User: What are the target and starting design, and how do they fit together?

Target, nuclear transport factor 2 from Periophthalmus magnuspinnatus: MFSQKQHQEEAQQVGSQFVRYYYNLFDTDRQQLQNLYTPESLLYWHGEVCRGSTQISSGITNLPFNKIVHVITTDDHQLTPQNYILSMVIGQLQMDSNRPVNFHETFLLKKESQSWMLINQAFRFTS

Starting nanobody: QVQLQESGGGLVQAGDSLRLSCAASGRNFFPLGMGWFRQAPGKEREFVAGIGWFTGSTHYADFVKGRFTISRDNVKNTVYLQMNSLKPEDTAVYYCAARAYVIGEDGDREVDYWGQGTQVTVSS

A model of the two together, with the target as the first chain:
């Protein structure tokens, strides 16, 4: 077994890869994001609460823009005592022709079989 | 800046139906929720119905539950209020309201916007 330091470093790598995959998919084919969630997943979106992959995907798909680009400014990832990955993202996004806006997003990832699943998530625009 | 434009008000008889519409327009904003308030003469403005923009979840004041239905059209950035079984006590100016996240030069923040109001008059 590797040391706790190596497990934290692996969690950082997985978390970093996951959030970049998440935003690339969000920006190119957001309907596919549904596959990242479980029936018990919970998303807080600016205080609105969605439960389960269907409601979460519906909310994301129905957001009123045609084109979006996310850019990560800073991301932090850590392994929790339950072996979940807690990720924090600070970045900018641009919807259509609007000015870029800052955002903060938190992800909690759980490994199920061979895949990392998004079980808790919170998103807010920030200044 | 964001502008809200209401339409659909008018004079009807008790028992009739009306449909109100409110369209949001502008740049550098994202709607977080939209809804309706009303104000009768001599009374305080009161909440009628609201809808969350991400979830589509609806909320109604107790006095209108079952008679009014709020809905939205994300493509048109528009919210609707279907008012059925209207009563004389529903007579009021109906205001569209929106909470939006606005990207401004003085910083980004949540802002509440109000329409100019549309008169609904229900005669007995």
């Amino acid at each position: 077994m590797f040391s706790q330091k190596q497990h934290q470093e692996e969690a950082q790598q997985v978390g970093s890869q996951f959030v970049r995959y998440y935003y690339n998919l969000f920006d190119t084919d957001r309907q596919q994001l549904q596959n990242l969630y479980t029936p018990e997943s919970l998303l807080y979106w600016h205080g609105e609460v969605c439960r389960g992959s269907t409601q979460i995907s519906s909310g994301i798909t129905n957001l009123p823009f045609n084109k979006i680009v996310h850019v990560i400014t800073t991301d932090d990832h850590q392994l929790t005592p339950q072996n979940y990955i807690l990720s924090m993202v600070i970045g900018q996004l641009q919807m259509d022709s609007n000015r870029p806006v800052n955002f903060h997003e938190t992800f909690l990832l759980k490994k199920e079989s061979q895949s990392w699943m998004l079980i808790n998530q919170a998103f807010r625009f920030t200044s | 800046q964001v502008q809200l434009q209401e339409s659909g008000g008018g004079l009807v008889q008790a028992g009739d139906s009306l449909r109100l519409s409110c369209a949001a327009s502008g740049r550098n904003f994202f709607p977080l929720g939209m809804g309706w308030f009303r104000q009768a003469p001599g009374k305080e403005r009161e909440f009628v119905a609201g809808i969350g923009w991400f979830t589509g979840s609806t909320h109604y004041a107790d006095f209108v539950k079952g008679r009014f239905t709020i809905s939205r059209d994300n493509v048109k950035n528009t919210v609707y209020l279907q008012m059925n079984s209207l009563k004389p006590e529903d007579t009021a100016v109906y205001y569209c309201a929106a909470r939006a996240y606005v990207i401004g030069e003085d910083g980004d923040r949540e802002v509440d916007y109000w329409g100019q109001g549309t008169q609904v008059t229900v005669s007995s």

Expert: All structures and binding effects here are computed estimates that only experiments could confirm. Numbering runs sequentially along each chain, without an antibody scheme.

In CDR1, F30 lies against the target's W45, L63, P64, M95 and F125. CDR2 hydrogen-bonds to target E48, with its F54 on a hydrophobic patch around target W45 and I60. In CDR3, Y101 meets target V101, F125 and T126. Each swap below is in the binder and is judged against the baseline, the best design so far.

User: Is L32Y predicted to strengthen or weaken binding?

Expert: Predicted to weaken it. Leucine touches target W45 and H46, while tyrosine keeps only W45, perhaps being too bulky to fit alongside both. A new backbone hydrogen bond from binder G104 to target R99 does not compensate, so L32 stays.

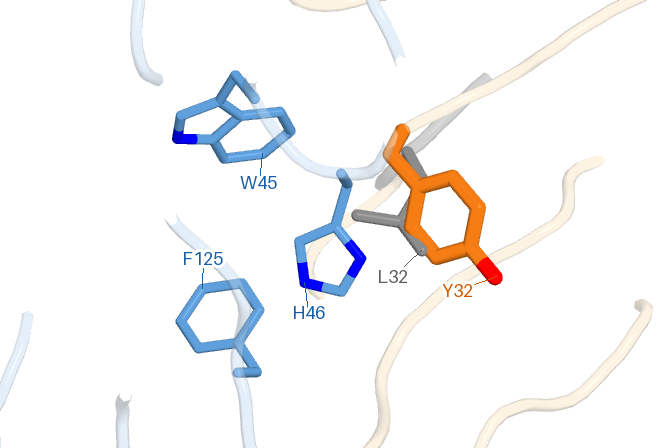
L32Y near target W45, H46 and F125, with the old side chain gray, the new one orange and target residues blue. Throughout, dashed lines are the polar contacts of just the one model drawn; only those that persist from model to model count as bonds in the text.

User: Can F29D with D108T be regarded as beneficial?

Expert: No, the pair is predicted to be highly detrimental and is dropped. F29 only grazes target N98, and D108 brushes target V101, N102, T126 and S127. The mutant has no reliably modelled placement, which such light contacts do not explain.

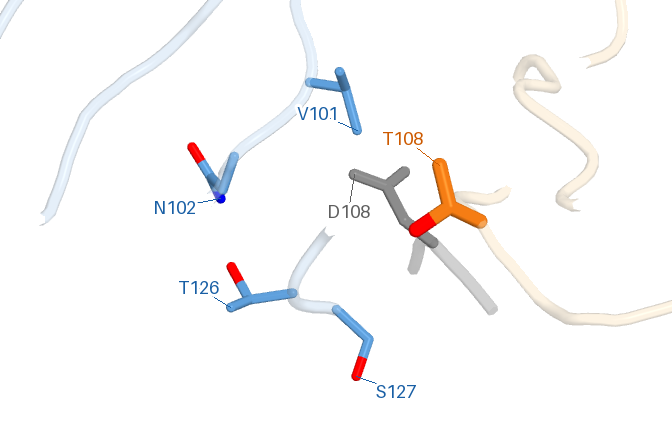
D108T beside target V101, N102, T126 and S127.

User: Which word fits F30Y's binding, stronger or weaker?

Expert: Stronger, as modelled, and it becomes the baseline. The ring leaves target W45, L63 and P64 for L93, N98 and V101, keeping M95 and F125. It also hydrogen-bonds to target R99's backbone, so the added hydroxyl plausibly anchors the new position. Binder W53 and F54 lose backbone bonds to target E48.

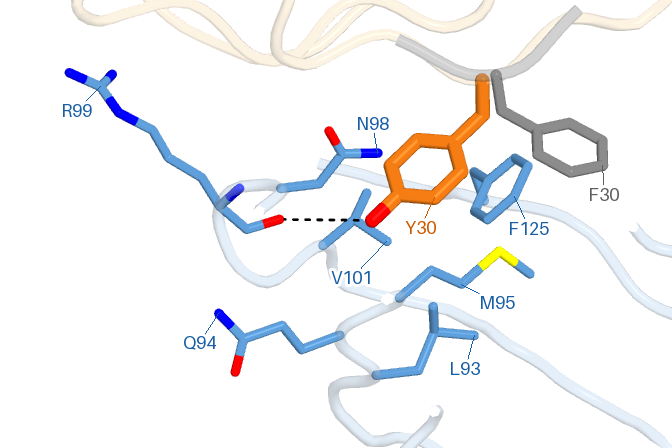
F30Y among target L93, M95, N98, R99, V101 and F125.

User: Should F29H with Y101F strengthen or weaken binding?

Expert: They are predicted to strengthen it, and both are kept. H29 turns a glancing contact with target N98 into a backbone hydrogen bond. F101 retains the packing on target V101, F125 and T126 but lacks tyrosine's bonds to the T126 and S127 backbone. Binder W53 also reaches target P64. Neither swap can be credited alone.

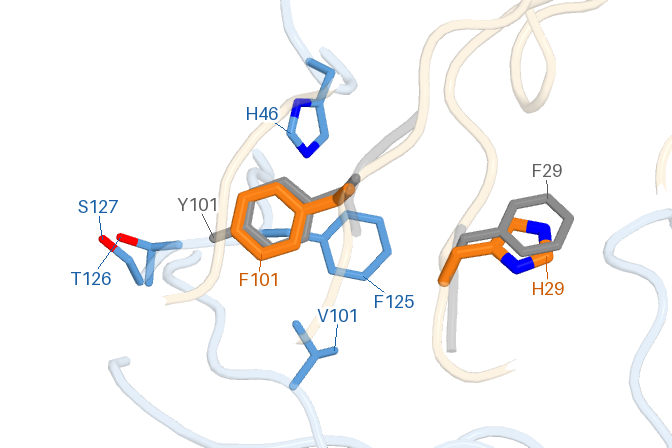
Y101F and F29H, with target V101, F125, T126 and S127.

User: Does Y30N count as beneficial?

Expert: No, it is expected to be very harmful, so Y30 remains. In this baseline, tyrosine fills the target pocket and bonds to the backbone of both M95 and R99. Asparagine touches only F125, apparently too short to do either job.

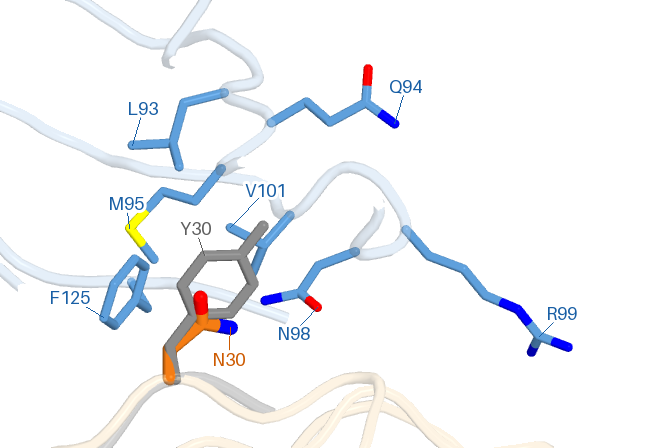
Y30N amid target L93, M95, R99 and F125.

User: Stronger or weaker for T55F?

Expert: Stronger in the prediction, making a new baseline. Threonine contacts target E48 and C50. Phenylalanine trades a side-chain hydrogen bond to E48 for added contact with L43, V49, I56 and G59, probably burying more hydrophobic surface. Binder F54 cedes target C50 and G59, but it, G56 and S57 gain backbone bonds to target E48.

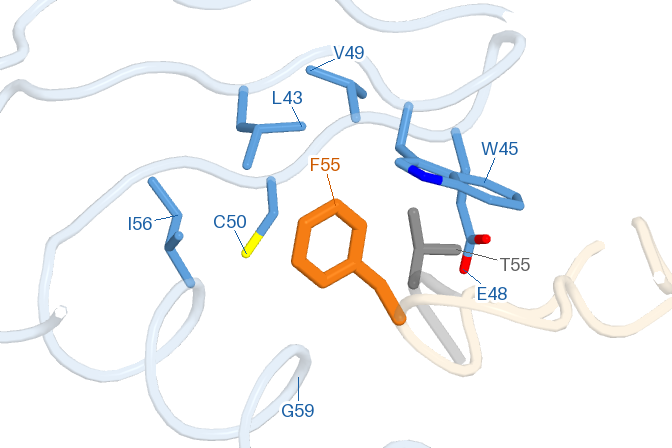
T55F against target L43, E48, V49, C50, I56 and G59.

User: Is F55H predicted to tighten or loosen binding?

Expert: To loosen it, so F55 stays. Histidine keeps target E48 and C50 and meets Q55, but loses L43, V49, I56 and G59. Binder F54 covers part of the vacated surface, yet the smaller, more polar ring seems a poorer match for it.

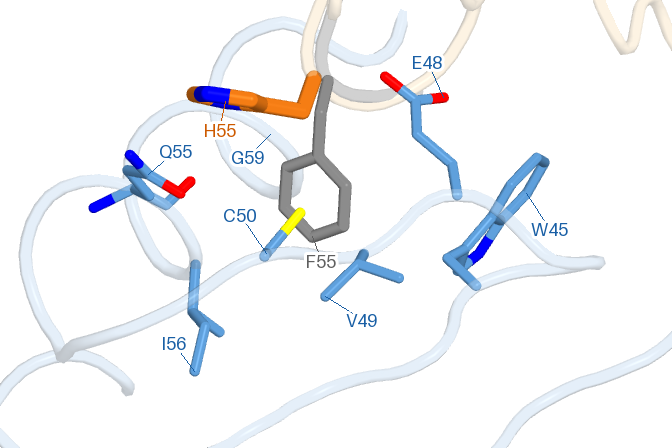
F55H near target E48, C50, Q55, I56 and G59.

User: Can F101T be considered helpful?

Expert: No, it is predicted to be inconsequential and is not adopted. Threonine keeps target F125 but loses V101 and T126, and binder E110 loses its salt bridge to target R124. Those contacts apparently contribute little.

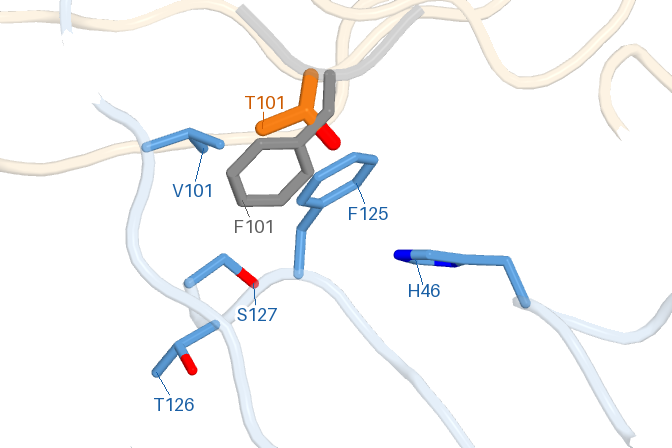
F101T beside target V101, F125 and T126.

User: Is binding stronger or weaker with G52K, F54M and I103P together?

Expert: Stronger by computation, and all three enter the baseline. K52 rests against target E48, which glycine scarcely reached, though no salt bridge appears. M54 preserves phenylalanine's contacts with target W45, I60 and L63, and P103 preserves isoleucine's with target R99 and V101. Binder F55 loses target V49, and binder E110 its salt bridge. The contacts do not single out a cause.

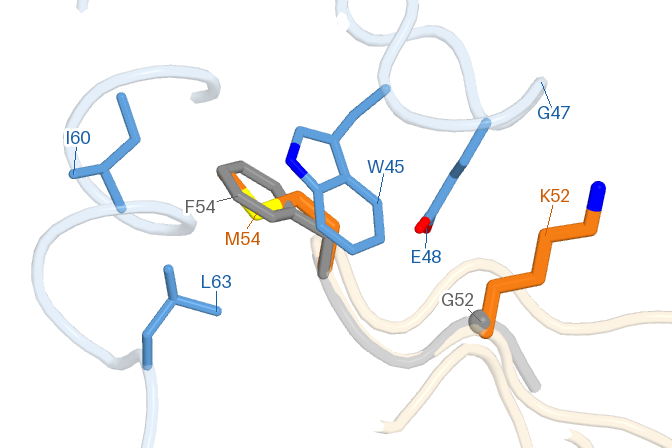
F54M and G52K, with target W45, E48, I60 and L63.

User: Would Y30F, L32I and F55T together strengthen or weaken binding?

Expert: They are predicted to weaken it greatly, and none is kept. F30 returns to its starting site without tyrosine's hydrogen bonds. I32 holds target H46 but loses W45 and F125, while T55 contacts only target E48. Undoing two earlier gains probably accounts for much of this, leaving L32I's share unknown.

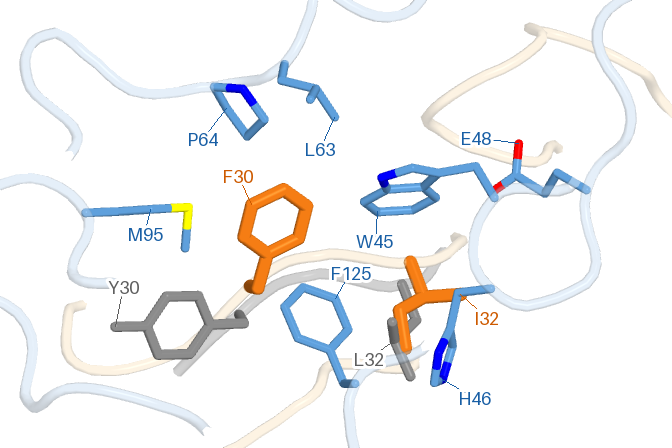
Y30F and L32I, with target W45, H46, L63, P64, M95 and F125.

User: Can Y30D be regarded as an improvement?

Expert: No, it is predicted to be severely detrimental and is discarded. Tyrosine's packing and hydrogen bonds give way to a model too uncertain to read contacts from. A short, charged side chain is likely ill-suited to this largely hydrophobic pocket.

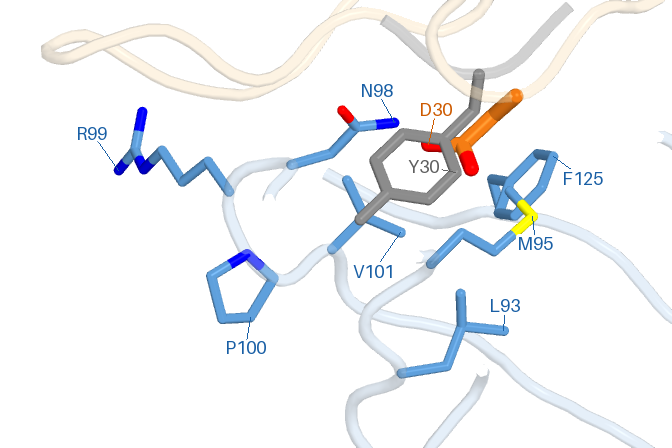
Y30D by target L93, M95, R99, V101 and F125.

User: Pick the word for Y30I: stronger or weaker?

Expert: Much weaker, as computed, so Y30 is retained. Isoleucine reaches target M95, V101 and F125, but misses L93, N98 and both hydrogen bonds. Binder H29 also loses its bond to target N98. Hydrophobicity alone seems insufficient without tyrosine's reach and hydroxyl.

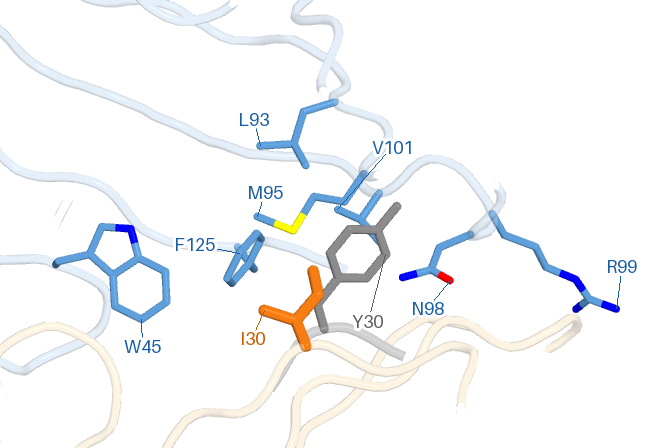
Y30I among target L93, M95, N98, V101 and F125.

User: Is K52R expected to strengthen or weaken binding?

Expert: Neither; predicted binding stays about the same, and K52 remains. Arginine also lies against target E48 and adds a hydrogen bond to the H46 backbone, with no evident gain. Either long, positive side chain seems acceptable.

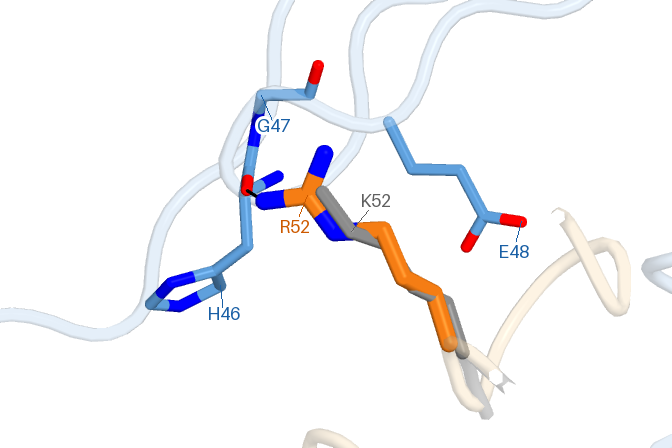
K52R next to target H46, G47 and E48.

User: Is F101Y beneficial?

Expert: No, its modelled effect is negligible, so F101 stays. The packing is unchanged, and bonds to the backbone of target T126 and S127 return, perhaps merely replacing bonds to water. This hints that F29H drove the earlier paired gain, although the baseline has since changed.

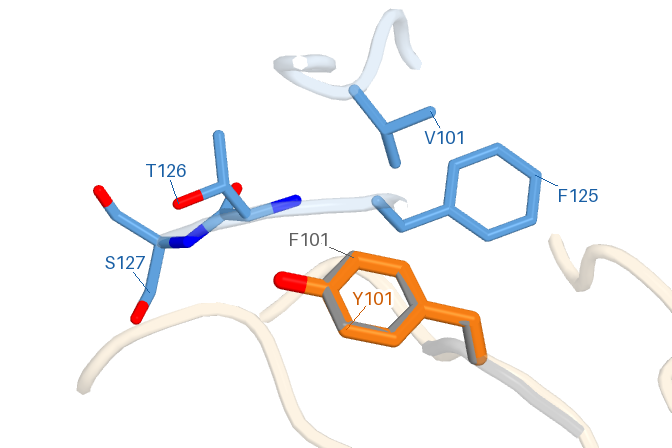
F101Y with target V101, F125, T126 and S127.

User: Stronger or weaker for N28D, Y30N and S57R combined?

Expert: Far weaker in the prediction, and the baseline stands. D28 keeps asparagine's contacts and adds a salt bridge to target R99. R57 exchanges serine's bonds to target E48 for one to the V49 backbone. N30 loses tyrosine's hydrogen bonds and part of its packing. Y30N was already very costly alone, so the other two cannot be judged.

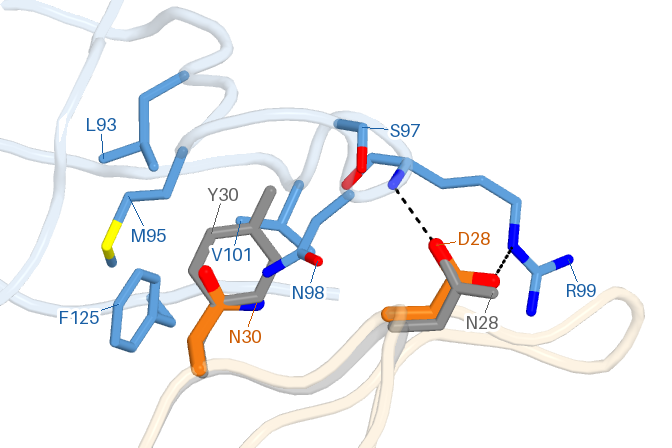
Y30N and N28D, with target M95, N98, R99, V101 and F125.

User: Is F55Q predicted to help or hurt binding?

Expert: To hurt it, so it is set aside. Glutamine keeps target E48 and C50 but loses L43, I56 and G59, and binder W53 slips off target W45 and L63. As with histidine, polarity appears a poor substitute for hydrophobic coverage.

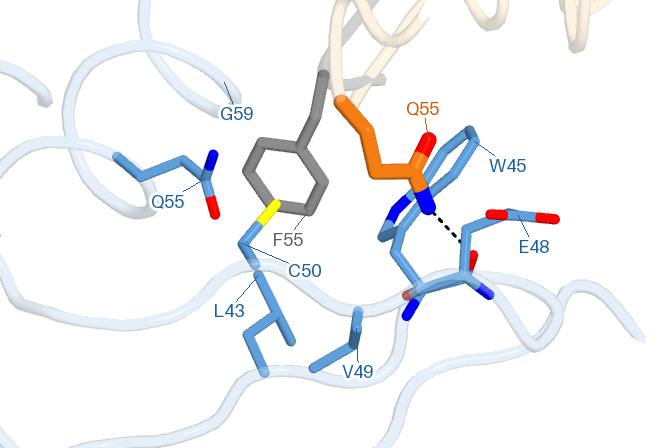
F55Q near target L43, E48, C50 and G59.

User: Can K52P be counted as favorable?

Expert: No, it is predicted to be detrimental and is not kept. Proline still touches target E48, but binder M54 and F55 lose their backbone bonds to it. Its rigid ring may distort CDR2.

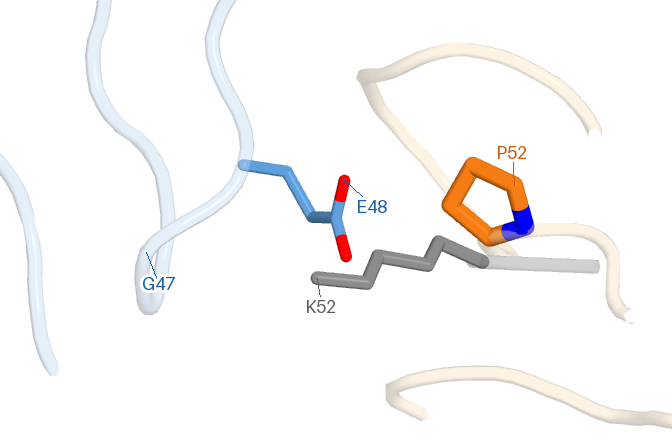
K52P beside target G47 and E48.

User: Which design comes out best?

Expert: The one carrying F29H, F30Y, G52K, F54M, T55F, Y101F and I103P. It is predicted to bind far better than the start, with a confidently modelled interface.

Final sequence: QVQLQESGGGLVQAGDSLRLSCAASGRNHYPLGMGWFRQAPGKEREFVAGIKWMFGSTHYADFVKGRFTISRDNVKNTVYLQMNSLKPEDTAVYYCAARAFVPGEDGDREVDYWGQGTQVTVSS

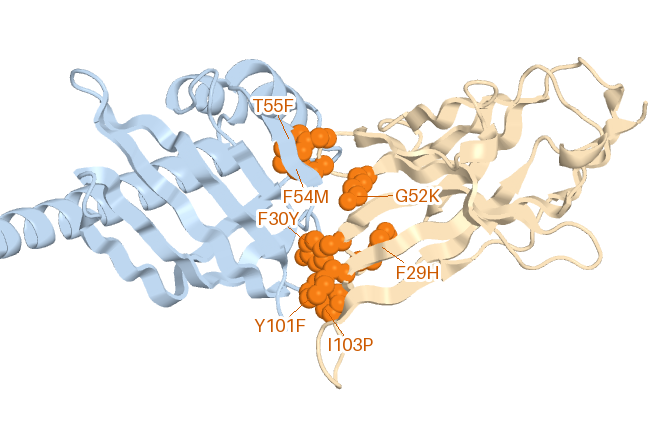
The final complex, with the target pale blue, the binder pale orange and side chains that differ from the start as orange spheres.

User: What does this target want from a binder?

Expert: The predictions favor two anchors. Binder position 30 wants tyrosine, packed among target L93, M95, V101 and F125 and bonded to the M95 and R99 backbone. Position 55 wants phenylalanine over target L43, C50, I56 and G59, within a CDR2 whose backbone bonds to target E48.

Around them, the models favor leucine over tyrosine at binder position 32, and accept lysine or arginine at 52 and phenylalanine or methionine at 54. Position 101 is tolerant. They disfavor shorter side chains at 30, polar ones at 55 and proline at 52, and an extra hydrogen bond does not guarantee a predicted gain.